# Shaping a minibinder against a LysM domain protein

Target sequence: MEQTRSGDSIRARRGDSLWKIAERHWGDGREWRKIAAANPQLADPDMVRVGEELRLPARESAPVAKQVRVQQGDSLWRLAATQLGNGHAWSCIAAANPQIEDSNRIYPGQLLLIPSGCSTGA

Starting binder, 63 residues: PPKKKYSKAEQDKLMMKFHAQYLKENGLTAEEAHENEDAFEAAFNKYAEEQGADFTFDEFMAS

This is the structural model for those sequences.
Amino acid sequence: MEQTRSGDSIRARRGDSLWKIAERHWGDGREWRKIAAANPQLADPDMVRVGEELRLPARESAPVAKQVRVQQGDSLWRLAATQLGNGHAWSCIAAANPQIEDSNRIYPGQLLLIPSGCSTGA
Amino acid sequence: PPKKKYSKAEQDKLMMKFHAQYLKENGLTAEEAHENEDAFEAAFNKYAEEQGADFTFDEFMAS
């Protein structure tokens, strides 16, 4: 792969993972798979070697997302209302969390990704 | 006839079920429904009454 693209490249440090790199550069470690996609030379995205040169995709619109832990009494509607200011966005949260088999069944202790892009005007 | 009591969890389930149906039937995005919340509220209150529910949109939003 000899493609050079926009955005920076970095060299992995001791203790780095794609998660930590995404968190450091975009403020959201959950975006690590975008880094994996930009670096097809990685046979195992969980095994980044010290000194490995990694391409970072352009981050002109990398969405900010946060992770919240479901509490007793939560629903996707109420999480959308409290976290995004708009309960109507609940299905966007569902789409970002494919581990949810039934949108009416989320459980206390469950970790859910809440993309800020699910709300366009809070 | 007496209305059915809905727990908060049951209210959330009814709201999300109606919301998904409303968007599909009207060809709307969630943002479009939010921009015209008066229409959504009126439609929900009608639906909730048809279900015999003991709460309104305003009561749901206040809870």

The target is a LysM domain-containing protein from unclassified Acidobacteriota, and the sequence shown may be just one domain of it. The site combines helical residues L76, W77, R78 and W90 with loop residues including S75, N86, H88 and N104. All structures here are computer models, and all binding effects are predicted from them rather than measured.

The binder's first helix lays D12 against target S75 and R78, and M15, M16 and H19 along the tryptophans. Its second helix meets target H88 through A30, H34 and F40, while F60 in the third rests on target W77. Each design is built on, and compared with, the best so far, the incumbent.

## The edges of the site and the R78 salt bridge

In the A33M design, the predicted bond with the target is weaker than in the starting binder. A33, in helix 2, only grazes target H88, and with methionine there the complex has no reliable model. The long side chain may be awkward to fit beside the imidazole.

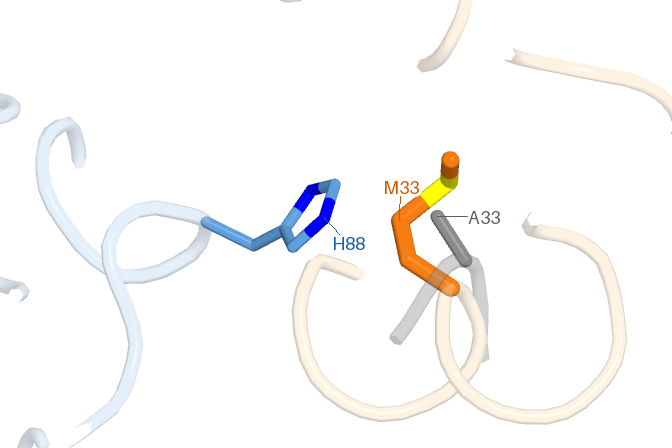
A33M near target H88, with the old side chain gray, the new one orange and target residues blue, as in all close-ups. Each close-up shows one of several predicted models, with close polar atoms joined by dashes; a bond that most other predictions lack is treated as absent in the text.

For K13R/A33I, predicted binding is about unchanged. Arginine in helix 1 lies against target N104 as lysine did, and isoleucine makes real contact with target H88. Binder A20 and F60 also reach target W90 and R78, respectively. The added packing brings no clear benefit, so the starting binder stays.

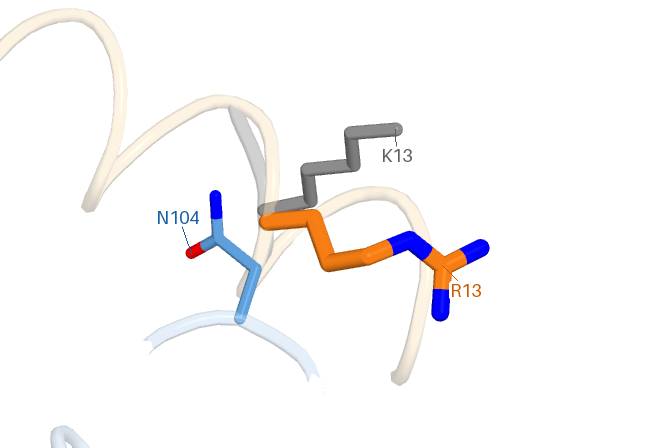
K13R beside target N104.

Against the incumbent, D12E/S63D loses heavily on predicted affinity. Binder D12 forms a hydrogen bond to target S75 and a salt bridge to R78, which also bonds to the binder's terminal S63. Two acids near an arginine sound attractive, yet no convincing bound arrangement emerges. Glutamate's extra methylene may misplace the carboxylate, though either substitution could be responsible.

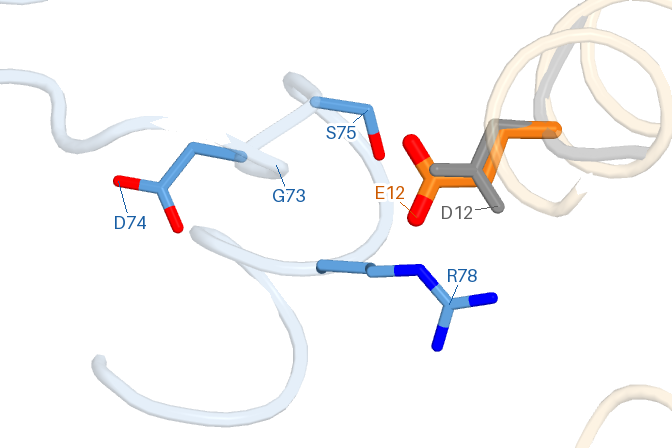
D12E, overlaid on the earlier pose, with target G73, D74, S75 and R78.

## Around H88 and the tryptophans

With E37D/F40Y in place, the binder is predicted to fall far short of the incumbent. Both sit in helix 2, where E37 skims target H88 and F40 packs against it. The variant cannot be placed with confidence. Tyrosine's hydroxyl might be hard to accommodate, but its effect is inseparable from that of the shortened acid.

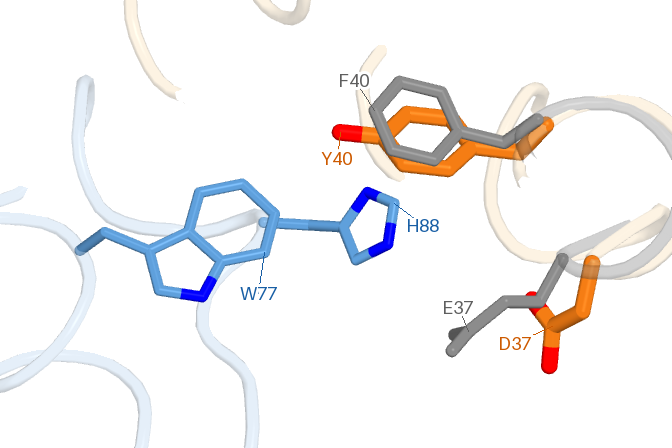
F40Y and E37D, overlaid on the earlier pose, near target W77 and H88.

H19Y is predicted to weaken binding sharply. Binder H19 nestles among target W77, H88 and W90, hydrogen bonding to the latter two. Tyrosine leaves no dependable pose, presumably because its larger ring crowds this niche and carries its polar group too far out.

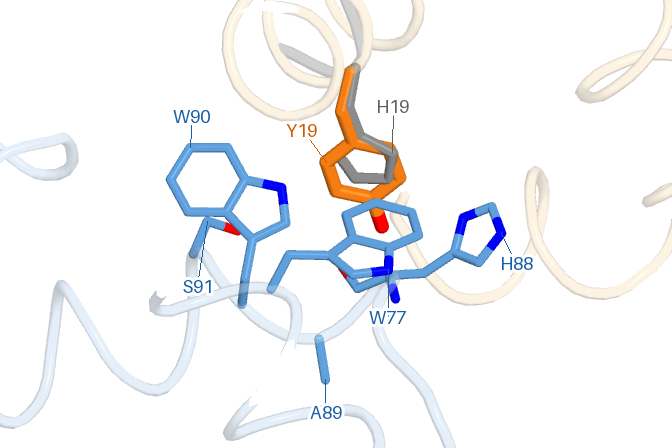
H19Y, overlaid on the earlier pose, among target W77, H88 and W90.

In D12T/M16F, the modelled association is much weaker than the incumbent's. Threonine gives up the charge that pairs with target R78. Phenylalanine puts a rigid ring where the flexible M16 fits against target L76, W77 and W90. Either could explain why the binder no longer docks convincingly.

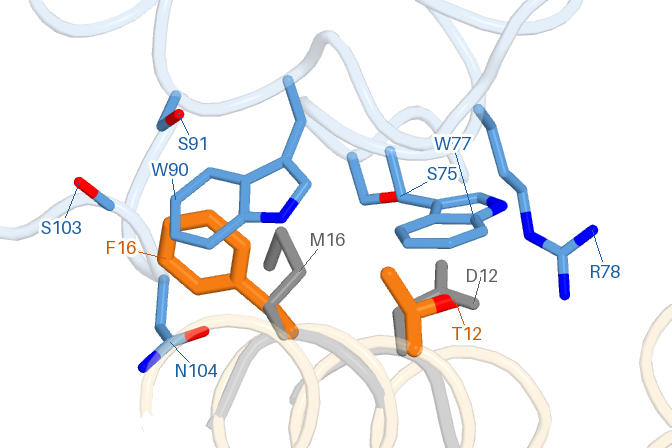
M16F and D12T, overlaid on the earlier pose, with target S75, W77, R78 and W90.

The prediction for K13R/H19S is improved binding, making it the new incumbent. R13 still rests on target N104. S19 keeps the hydrogen bond to target H88 and touches W77, but lets go of W90. Binder M16 now reaches target S103, and A30 packs on target A89 and bonds to N86 through its own backbone, while binder H34 leaves H88. A smaller residue at 19 may let the helices settle differently. Serine is the likelier contributor, since K13R also appeared in a neutral pair, but this does not isolate it.

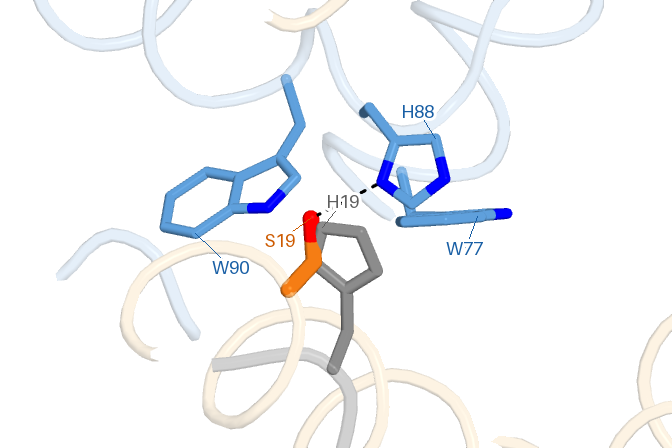
H19S with target W77, H88 and W90.

## Helix 2 and the hydrophobic contacts

Against this incumbent, E31K wins on predicted affinity and is carried forward. E31, in helix 2, only brushes target N86 and T120, and lysine merely brushes N86. These contacts do not explain the gain. Reversing the charge may improve longer-range electrostatics or help the binder's own helix.

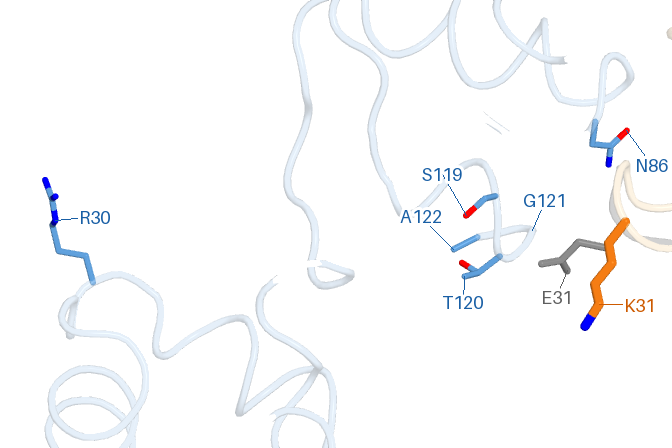
E31K near target N86, S119 and T120.

With A30L/F40L in place, the binder is expected to underperform the incumbent badly, and its placement becomes uncertain. Binder A30 lies against target H88 and A89, close enough for its backbone to bond to N86, so leucine could push the surfaces apart. F40L simultaneously removes an aromatic partner from target H88.

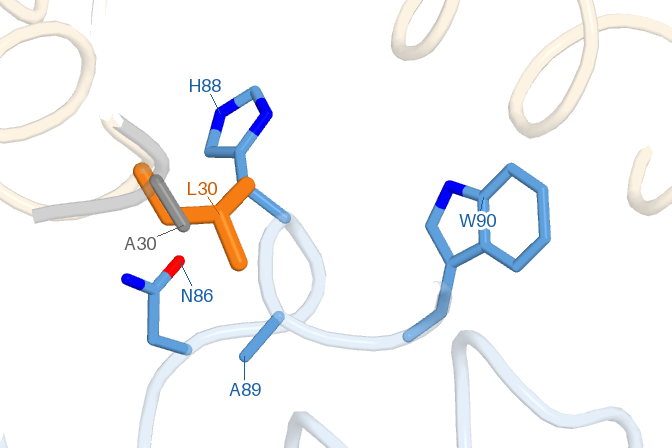
A30L, overlaid on the earlier pose, with target N86, H88, A89 and W90.

The computed effect of F60D is to weaken binding greatly. Binder F60 covers target W77 from helix 3, and aspartate yields no credible complex. A small charged group is probably a poor replacement for a ring against the indole, even with target R78 nearby.

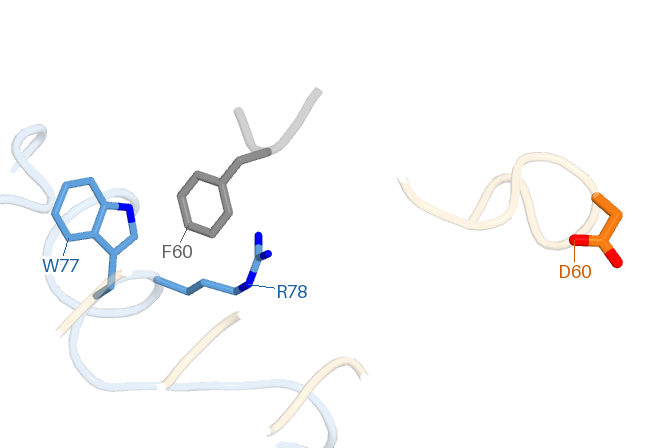
F60D, overlaid on the earlier pose, beside target W77 and R78.

In M16E/A30L, the predicted interaction is again far weaker than the incumbent's, with no settled pose. Glutamate brings a charge to where binder M16 packs on target W77, W90 and S103, which would likely carry a desolvation cost. Leucine again adds bulk against target H88 and A89, so the blame cannot be assigned.

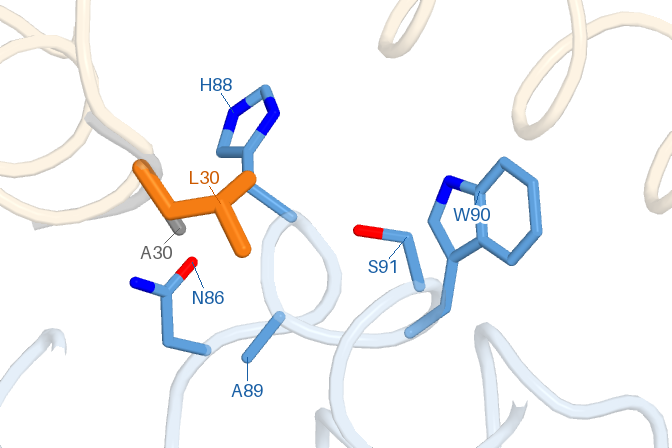
A30L, overlaid on the earlier pose, near target N86, H88 and W90.

For R13A/A33I, the computed verdict is stronger binding, and both substitutions enter the incumbent. Alanine still touches target N104, so that contact needs no long basic side chain. Position 33 already packs on target H88 in this background and continues to do so. Compact, branched isoleucine may fit there better than methionine did, but it was also part of the neutral pair. The gain could owe as much to removing the arginine, and the contacts do not decide.

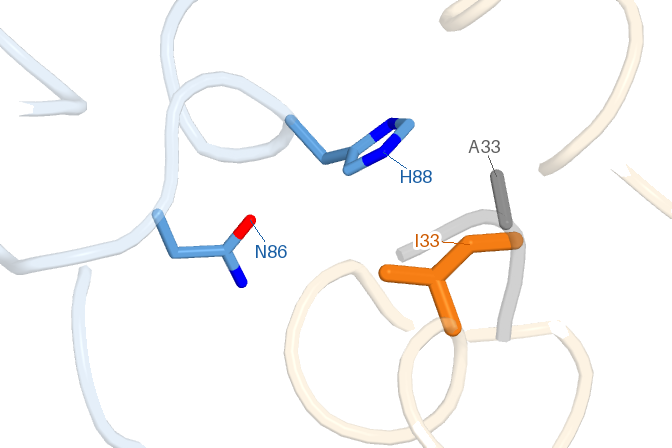
A33I beside target N86 and H88.

## The face of helix 1 and its flanks

Against the incumbent, M16W/S19A loses by a wide margin in predicted affinity. Binder M16 now packs on target L76, W77, W90 and S103, with its backbone bonded to W90. Tryptophan is probably too bulky for that space, and alanine removes the hydroxyl that bonds to target H88. No trustworthy pose remains to tell these effects apart.

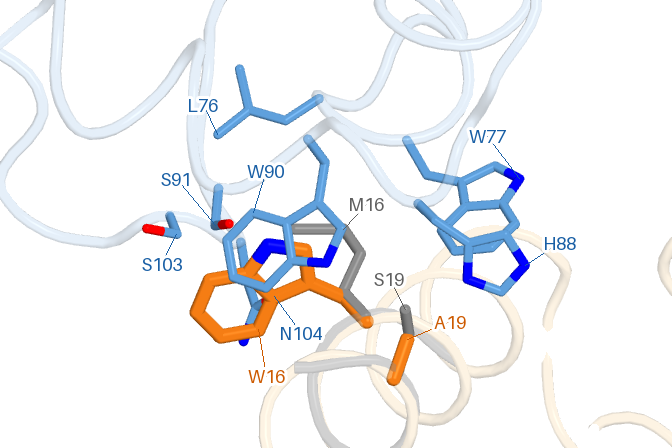
M16W and S19A, overlaid on the earlier pose, with target L76, W77, H88 and W90.

With M16L/E37S in place, the binder is predicted to perform far below the incumbent. Leucine still meets target W77 and W90 and picks up N104, but loses L76, S103 and the backbone bond. S37 gives up a marginal contact with target H88. Elsewhere in the binder, S19 switches its hydrogen bond from target H88 to W90, A13 leaves target N104, and K8 comes up against the like charge of target R78. This suggests that helix 1 shifts when a branched side chain replaces methionine, although E37S may contribute.

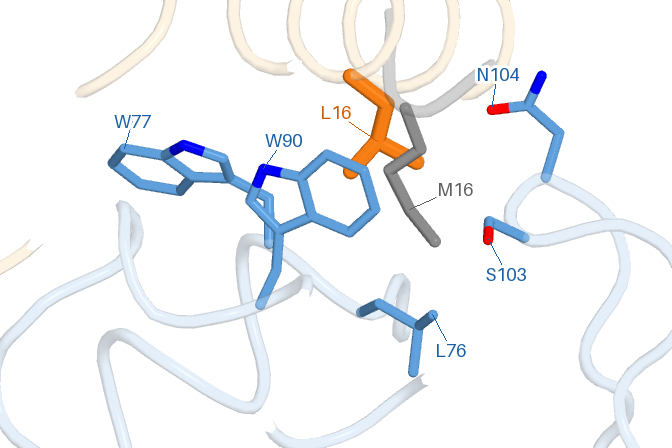
M16L among target L76, W77, W90, S103 and N104.

K31E/F60L is expected to weaken binding. Position 31 stays at the fringe, near target N86 and T120, but the earlier favorable charge reversal is undone. L60 leaves target W77 and bonds to R78 through its backbone, while binder M61 takes over on the tryptophan. Both the returning acid and the missing ring are plausible costs.

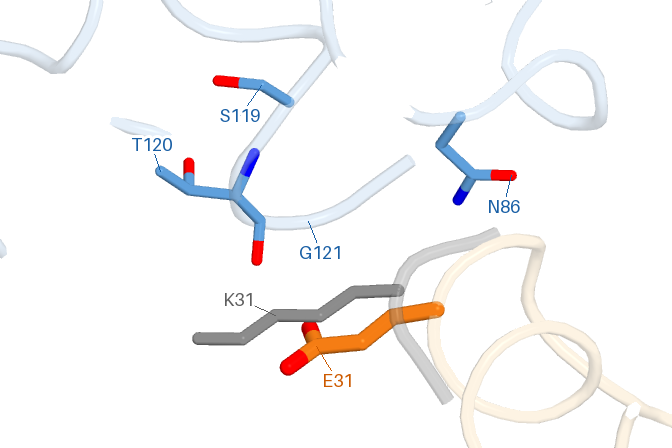
K31E near target N86, S119, T120 and G121.

In D12H/M16H, the computed bond with the target is far weaker than in the incumbent, and no pose is well supported. Histidine at 12 lacks the negative charge for target R78, and at 16 it sets a polar ring against the target's hydrophobic L76, W77 and W90. Both seem ill suited, though neither is tested alone.

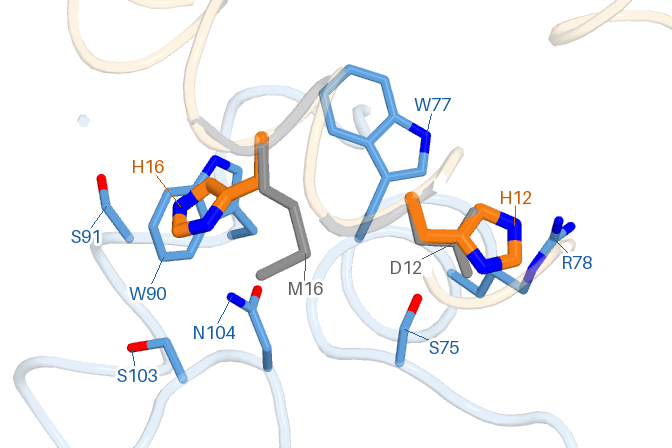
M16H and D12H, overlaid on the earlier pose, with target S75, W77, R78 and W90.

For S19D, the prediction is greatly weakened binding. Aspartate actually makes richer contacts than serine, packing on target W77 and H88 and hydrogen bonding to both H88 and W90. Binder H34 also gains a bond to the backbone of target G85. However, binder M16 trades target S103 for N104 and loses its backbone bond to W90. The cost of sequestering a charge among aromatic rings, together with that shift, probably outweighs the new bonds.

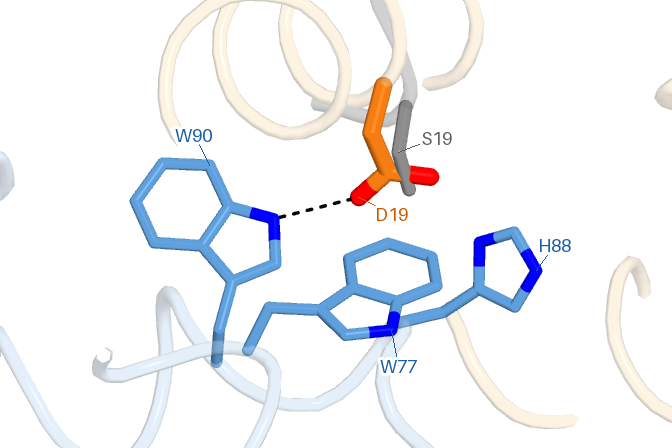
S19D with target W77, H88 and W90.

Against the incumbent, D12E/T29W loses on predicted affinity. E12 keeps the hydrogen bond to target S75 but loses the salt bridge to R78, which binder K8 now approaches, and binder A13 slips off target N104. W29, in a loop, packs on the target's terminal G121 and A122, which threonine hardly reached. That peripheral gain apparently fails to offset the disturbance in helix 1.

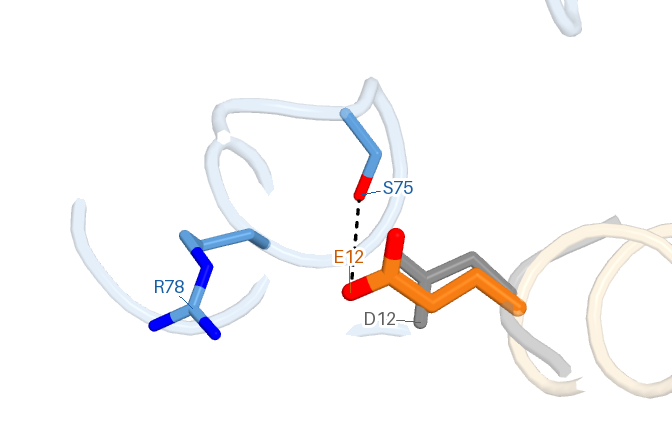
D12E with target S75 and R78.

## What the target wants

The best design overall is the one reached with R13A/A33I. It carries K13A/H19S/E31K/A33I relative to the start, has a confidently modelled interface, and is predicted to bind far better.

Final binder: PPKKKYSKAEQDALMMKFSAQYLKENGLTAKEIHENEDAFEAAFNKYAEEQGADFTFDEFMAS

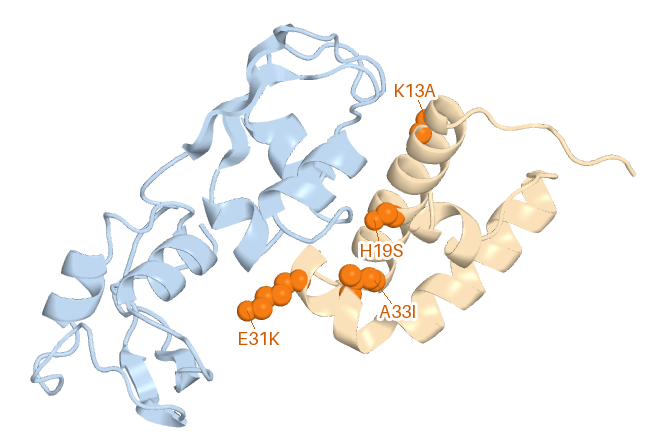
The final complex, with the target pale blue, the binder pale orange and side chains that differ from the start as orange spheres.

The predictions favor a binder that covers the target's W77, H88 and W90 closely and pairs an acid with R78. On helix 1, that means aspartate at 12, flexible methionine at 16 and a small, neutral hydrogen-bonding residue at 19, with M15 and A20 against the tryptophans. Alanine suffices at 13. On helix 2, they favor alanine at 30, lysine over glutamate at 31, and isoleucine and phenylalanine at 33 and 40 against target H88. Phenylalanine at 60 completes the cover of target W77.

The clearest things to avoid, each tested alone, are tyrosine or aspartate at 19, aspartate at 60 and methionine at 33. Replacing D12, M16, A30 or F40 also fares poorly, though that evidence comes only from paired substitutions. Extra contacts are no guarantee of better predicted binding, particularly when they bring charge into the aromatic patch or come at the expense of the salt bridge.